Biochemist: A glutamate on a helix, with hydrophobic neighbours, marks this site on an MmcQ/YjbR family DNA-binding protein from Bacteroidota. Our sequence may be just one domain.

The target: MEEQYFNEIRKRFCSNATEIEEGKMMSFEAIKYKRKVFAFFTGNKKMVFKLGKEFNPDTQDFDINVFNPYVKRAPFNGWFEVPYSAKEYWPTLTEKSLSLLKSEM

The starting nanobody, numbered sequentially like the target: QVQLVESGGGLVQAGGSLRLSCAASGRTFSTIAMGWFRQAPGKEREFVAAILGVAGFTYYADSVKGRFTISRDNAKNTVYLQMNSLKPEDTAVYYCAASNSVTSPYRNSKDYAYWGQGTQVTVSS

Structure prediction before any mutation:
Amino acid sequence: MEEQYFNEIRKRFCSNATEIEEGKMMSFEAIKYKRKVFAFFTGNKKMVFKLGKEFNPDTQDFDINVFNPYVKRAPFNGWFEVPYSAKEYWPTLTEKSLSLLKSEM
Amino acid sequence: QVQLVESGGGLVQAGGSLRLSCAASGRTFSTIAMGWFRQAPGKEREFVAAILGVAGFTYYADSVKGRFTISRDNAKNTVYLQMNSLKPEDTAVYYCAASNSVTSPYRNSKDYAYWGQGTQVTVSS
């Protein structure tokens, strides 16, 4: 259950830090830190993470790809989607994207 | 600067239980991932368990799922490994490790910057 697992992850992160909140990224349910989105859940039932422009998905040993919601446009730089088949990485990537966001602020 | 000190190892009969502790000092660990690895003689160090810093998600090697439980007490800066239903193949030196960031996959020993000295666990048949 893709959405249920995303909701569990979001709930745990929000419960463990006051500065982490639910939110929206476009129309998608998202996780925010100090009002900035770092992860969200798409209609394609995948999680998407802000991992930065230097992150290389080709060096990973699990299914992760550049997030591109538009067929005719360039993908979102620094955002990567991960399917439910790789859901064991969803919590660690949520922490990674949060940590990267904290280091930028 | 992080220092990790393991305790709780020893000799135990197969089917028995042990609880390992890893006390951390220096920095607060509420946001740092912690893990347990083990190394048997003549083998490479292998992942056992990890716990995330922020959300408390846990991960286990398949060989220990259902038998081992990782937990942490952030007030004491301590992580625990409860090992039940021990088998002779669990015999190893067990190492506590801490990530130098919360962003790494926690299965790979290369992602951990801080390591304890290890504690011996010996399971007799």

Where do they meet?

Structural biologist: The nanobody's CDR2 and CDR3 lie against target helices, including that glutamate, E95. Every structure and binding effect we discuss is computed rather than measured.

Biochemist: The first step combines S101N, V102N, S104V and Y106F in CDR3. How does it fare?

Structural biologist: It is a better predicted binder and becomes the incumbent, the design that the next step builds on. V104 nestles against target F55, T92, L93 and K96, where serine only grazed T92. N101 gains a backbone hydrogen bond to K96, the ring at 106 shifts from T92 to E88 and Y89, and N102 gives up valine's packing on E95 and S99. Burying V104 plausibly helps, but no replacement is isolated.

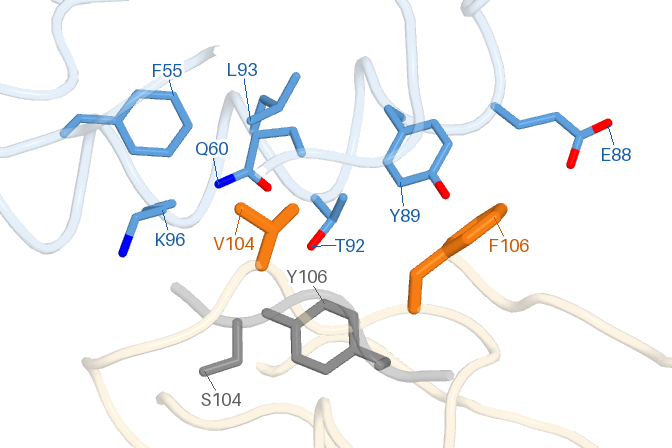
S104V and Y106F near target F55, Y89, T92 and L93, with old side chains gray, new ones orange and target residues blue. Here and below, any dashes link polar atoms that lie close in one sampled model; a bond that most other predictions lack is treated as absent in the text.

Biochemist: What about V54P, in CDR2?

Structural biologist: Far inferior by the score. Valine packs against target F13, E95 and L98 and hydrogen-bonds to E95 through its backbone. Proline only brushes N16 and E95, and its missing amide hydrogen probably contributes to the drop.

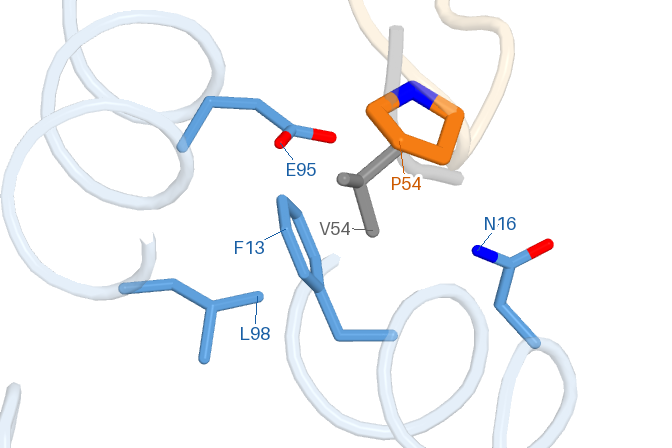
V54P with target F13, N16, E95 and L98.

Biochemist: And R107Y, in CDR3?

Structural biologist: Less likely to bind, by the model. A salt bridge to target E88 gives way to a hydrogen bond with Y89, apparently a poor trade, and binder V104 loses target F55.

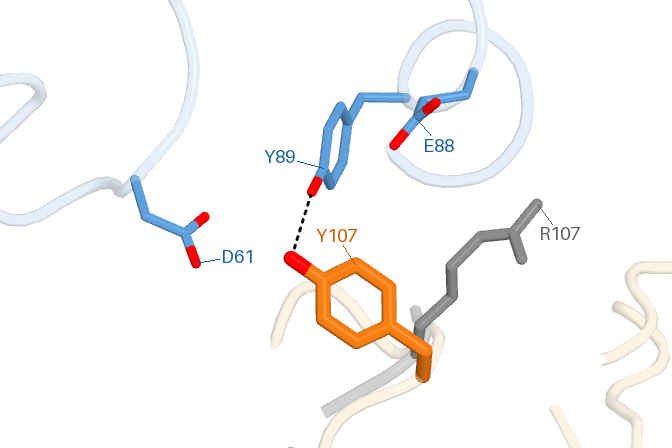
R107Y with target E88 and Y89.

Biochemist: What does L52E do in CDR2?

Structural biologist: It makes a much poorer predicted binder. Leucine rests on target P91 and T92, while the variant has no reliable placement. Burying a charge there is presumably costly.

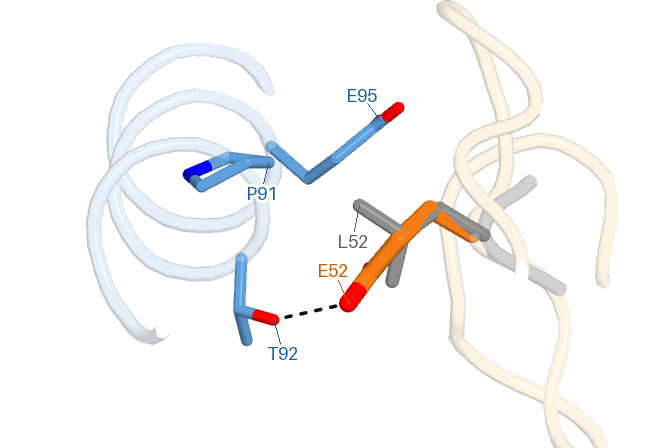
L52E with target P91, T92 and E95.

Biochemist: And A55K, in the same loop?

Structural biologist: By the model, binding is far less likely. Alanine fits against target R12 and F13, with a backbone hydrogen bond to R12. With lysine the complex cannot be placed confidently; crowding or repulsion from R12 could be responsible.

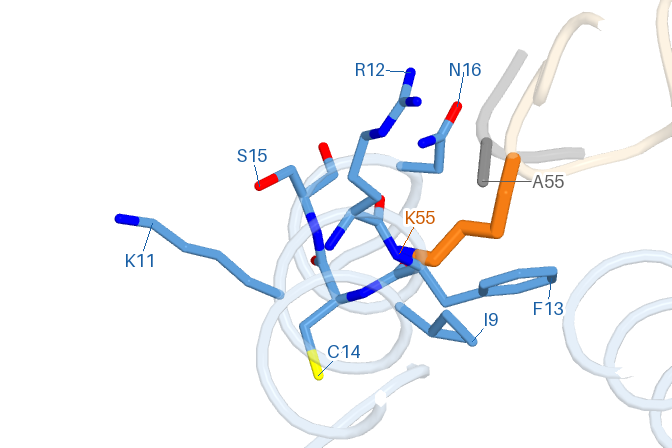
A55K laid onto the earlier design's pose, near target R12, F13 and N16.

Biochemist: How does P105Y compare, in CDR3?

Structural biologist: About level by the score, so the incumbent stays. Proline's backbone bonds to target T92. Tyrosine instead hydrogen-bonds to Q60 and the D61 backbone and packs against D61, F62 and Y89. Losses elsewhere, including binder N101's bond to K96, may offset those gains.

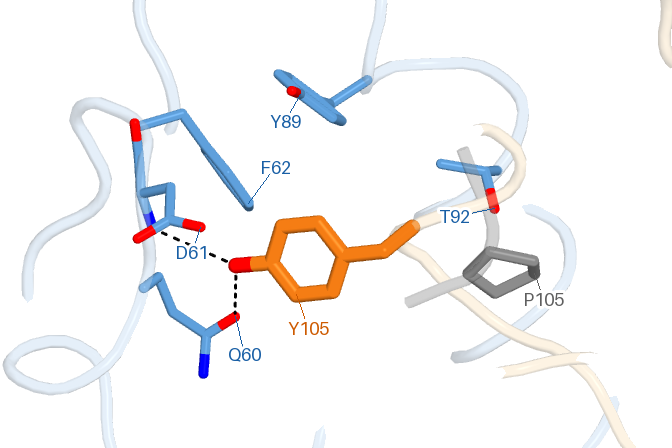
P105Y with target Q60, D61, F62 and Y89.

Biochemist: N102E, nearby?

Structural biologist: Its predicted binding is essentially unchanged, and it is not kept. Both side chains only skim target K96, so the added charge forms no salt bridge.

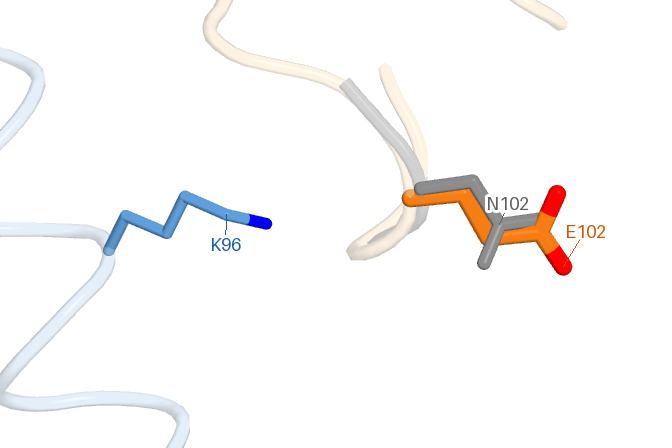
N102E with target K96.

Biochemist: What happens with L52N?

Structural biologist: The score rates it far inferior. Asparagine hydrogen-bonds to target T92 but gives up leucine's packing on P91 and T92, and binder Y59 loses its bond to the E88 backbone. Together with L52E, this suggests the spot needs a nonpolar side chain.

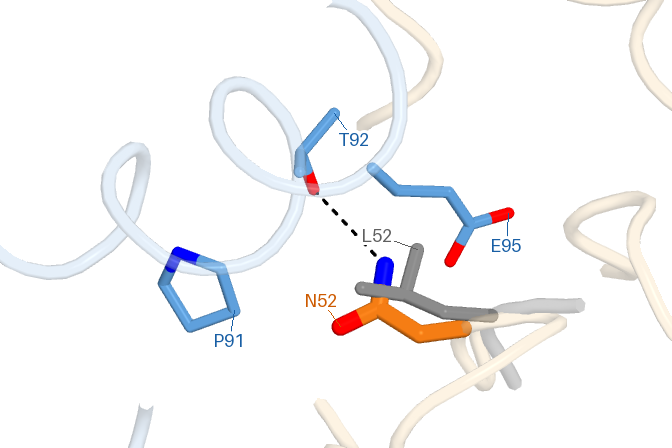
L52N with target P91, T92 and E95.

Biochemist: And F57W, in CDR2?

Structural biologist: Superior by the score, and the new incumbent. Tryptophan keeps phenylalanine's contacts with target I9, R12 and P91, leaves F13, and reaches Y5 and E8. The broader ring seems to cover the helix better, although binder A55 loses its backbone bond to R12.

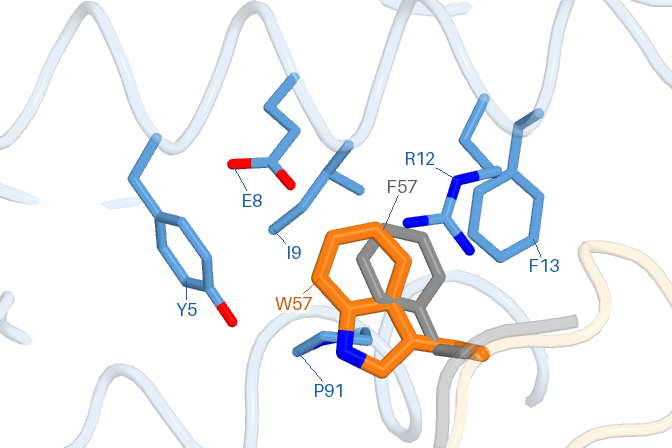
F57W with target Y5, E8, I9, R12 and P91.

Biochemist: What of Y59S, further along CDR2?

Structural biologist: A far poorer predicted binder results. Tyrosine hydrogen-bonds to the backbone of target E88 and T92. Serine also has a hydroxyl but is evidently too short, and makes no lasting contact.

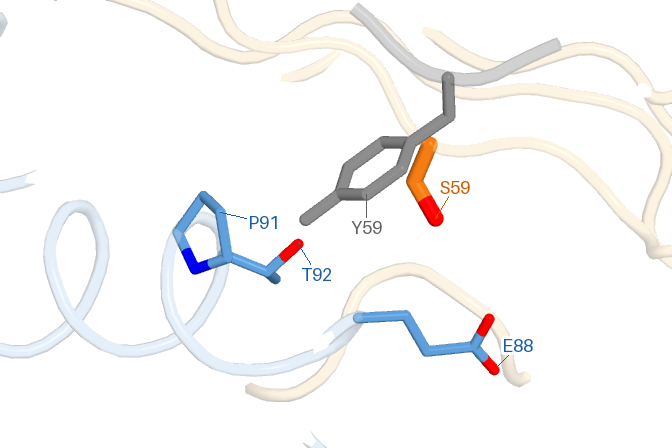
Y59S with target E88, P91 and T92.

Biochemist: Then G53R, also in CDR2?

Structural biologist: The model finds it more likely to bind, and it takes over as incumbent. Arginine hardly touches target E95, and glycine's backbone bond to that residue is gone. However, binder I32 in CDR1 now packs against E95, K96 and S99. The benefit may be indirect, since arginine's own contacts do not explain it.

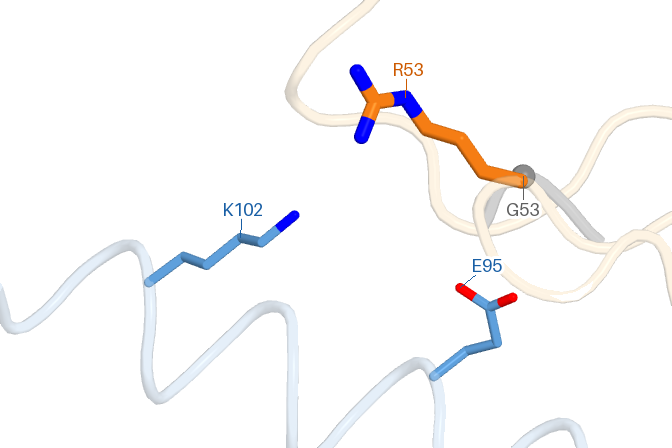
G53R with target E95 and K102.

Biochemist: How about A55F, Y59N, N102L and P105R together?

Structural biologist: Much less likely to bind, by the model. No trustworthy pose emerges. The incumbent's A55 has backbone bonds to target R12, N16 and E95, which a bulky ring might disturb, and asparagine lacks Y59's reach. The blame cannot be divided among the four.

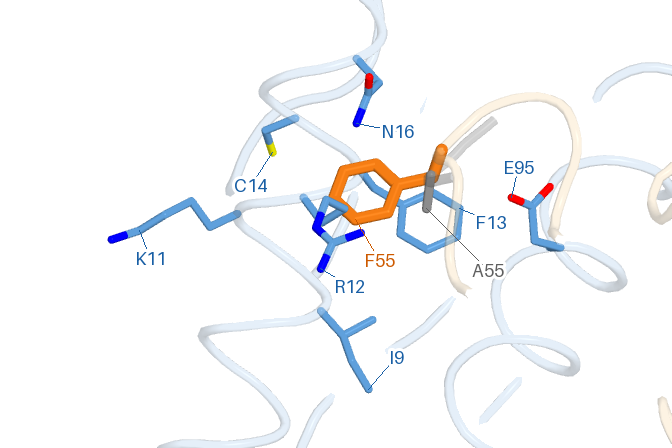
A55F laid onto the earlier design's pose, near target R12, F13, N16 and E95.

Biochemist: And I32Y, A55L, Y59M and F106M?

Structural biologist: By the score, that set is far inferior. Y32 and M59 lose their predecessors' steady contacts, while M106 still lies against target E88 and Y89. L55 packs on R12, F13 and N16 but keeps only the E95 backbone bond, and binder V54 leaves F13 and L98. Any of these losses could matter.

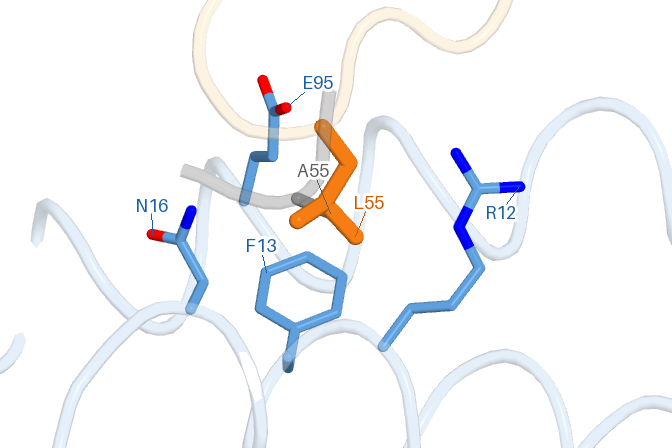
A55L with target R12, F13, N16 and E95.

Biochemist: What does A55E do alone?

Structural biologist: Predicted binding is much poorer. Glutamate forms a salt bridge with target R12, yet the backbone bonds to R12 and N16 vanish, and binder V54 again leaves F13 and L98. Since lysine also fares badly here, size looks more important than charge.

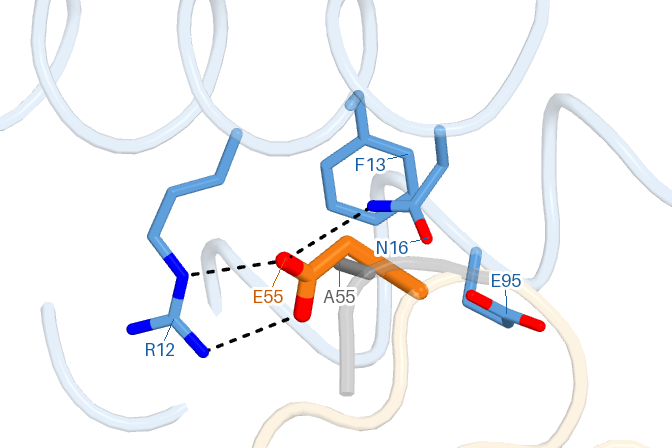
A55E with target R12, F13, N16 and E95.

Biochemist: And P105D?

Structural biologist: This variant is far less likely to bind, by the model. Aspartate packs on target Y89 but loses proline's backbone bond to T92 and sits near the negative D61. Tyrosine is tolerated here, so repulsion is a likelier cause than the absence of proline.

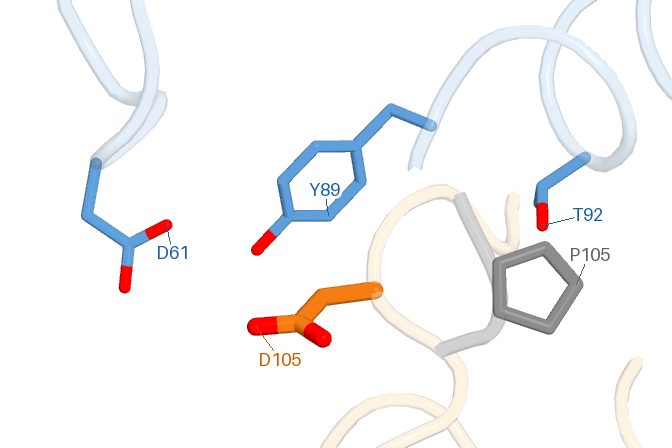
P105D with target D61, Y89 and T92.

Biochemist: What comes of V54M, W57L, N101S and F106W?

Structural biologist: A much poorer predicted binder, with no dependable pose. The step alters the CDR2 residues covering target F13, L98 and I9, along with CDR3 residues meeting K96 and Y89, so no single cause stands out.

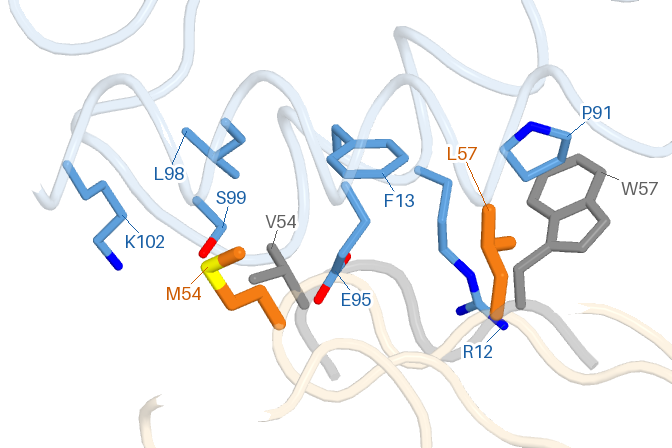
V54M and W57L with target R12, F13, P91 and L98.

Biochemist: And A55D, Y59R, F106M and R107M?

Structural biologist: The score puts them far below the incumbent. D55 pairs with target R12, and M106 keeps contact with E88 and Y89. But R59 only grazes E88, M107 loses the salt bridge to it, and binder W57 slips off E8 and I9. Those losses probably outweigh the new ion pair, though their shares are unknown.

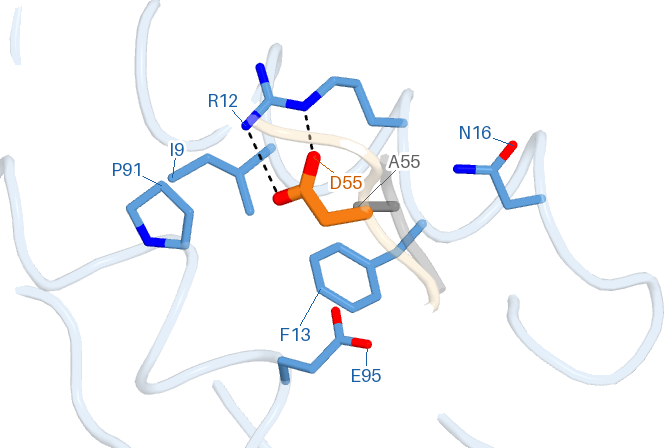
A55D with target R12, F13, N16 and E95.

Biochemist: Which design comes out best overall?

Structural biologist: The one carrying G53R, F57W, S101N, V102N, S104V and Y106F. It is a far better predicted binder than the start, with a confidently modelled interface.

Its sequence: QVQLVESGGGLVQAGGSLRLSCAASGRTFSTIAMGWFRQAPGKEREFVAAILRVAGWTYYADSVKGRFTISRDNAKNTVYLQMNSLKPEDTAVYYCAASNNNTVPFRNSKDYAYWGQGTQVTVSS

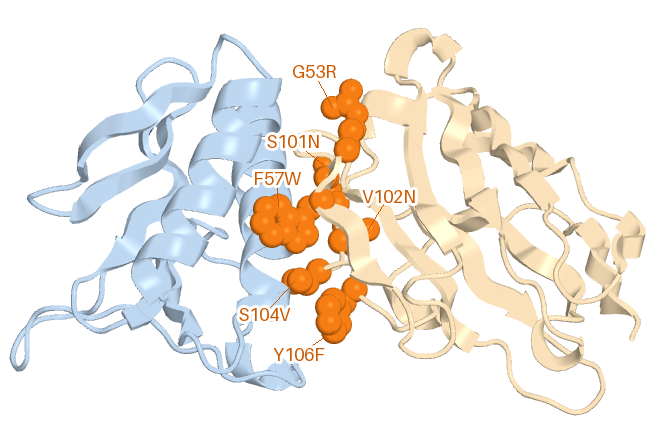
The whole final complex, with the target pale blue, the binder pale orange and side chains that differ from the start as orange spheres.

Biochemist: So what does this target want from a binder?

Structural biologist: The predictions favor a snug CDR2: nonpolar L52 against target P91 and T92, V54 against F13 and L98, and a small A55 whose backbone bonds to R12, N16 and E95. They favor a broad W57 over Y5, E8 and I9, and Y59 reaching the backbone of E88 and T92. R53 is preferred to glycine, perhaps by helping I32 pack.

In CDR3, they favor R107 paired with target E88 and, as a group, N101 bonding to K96 and S99, V104 against F55, F62 and L93, and F106 against Y89. Binder position 102 tolerates glutamate, and 105 tolerates tyrosine.

They disfavor polar side chains at binder position 52, proline at 54, larger residues at 55, a short one at 59 and negative charge at 105. In these models, a new hydrogen bond or salt bridge does not pay when it displaces close packing and backbone bonds.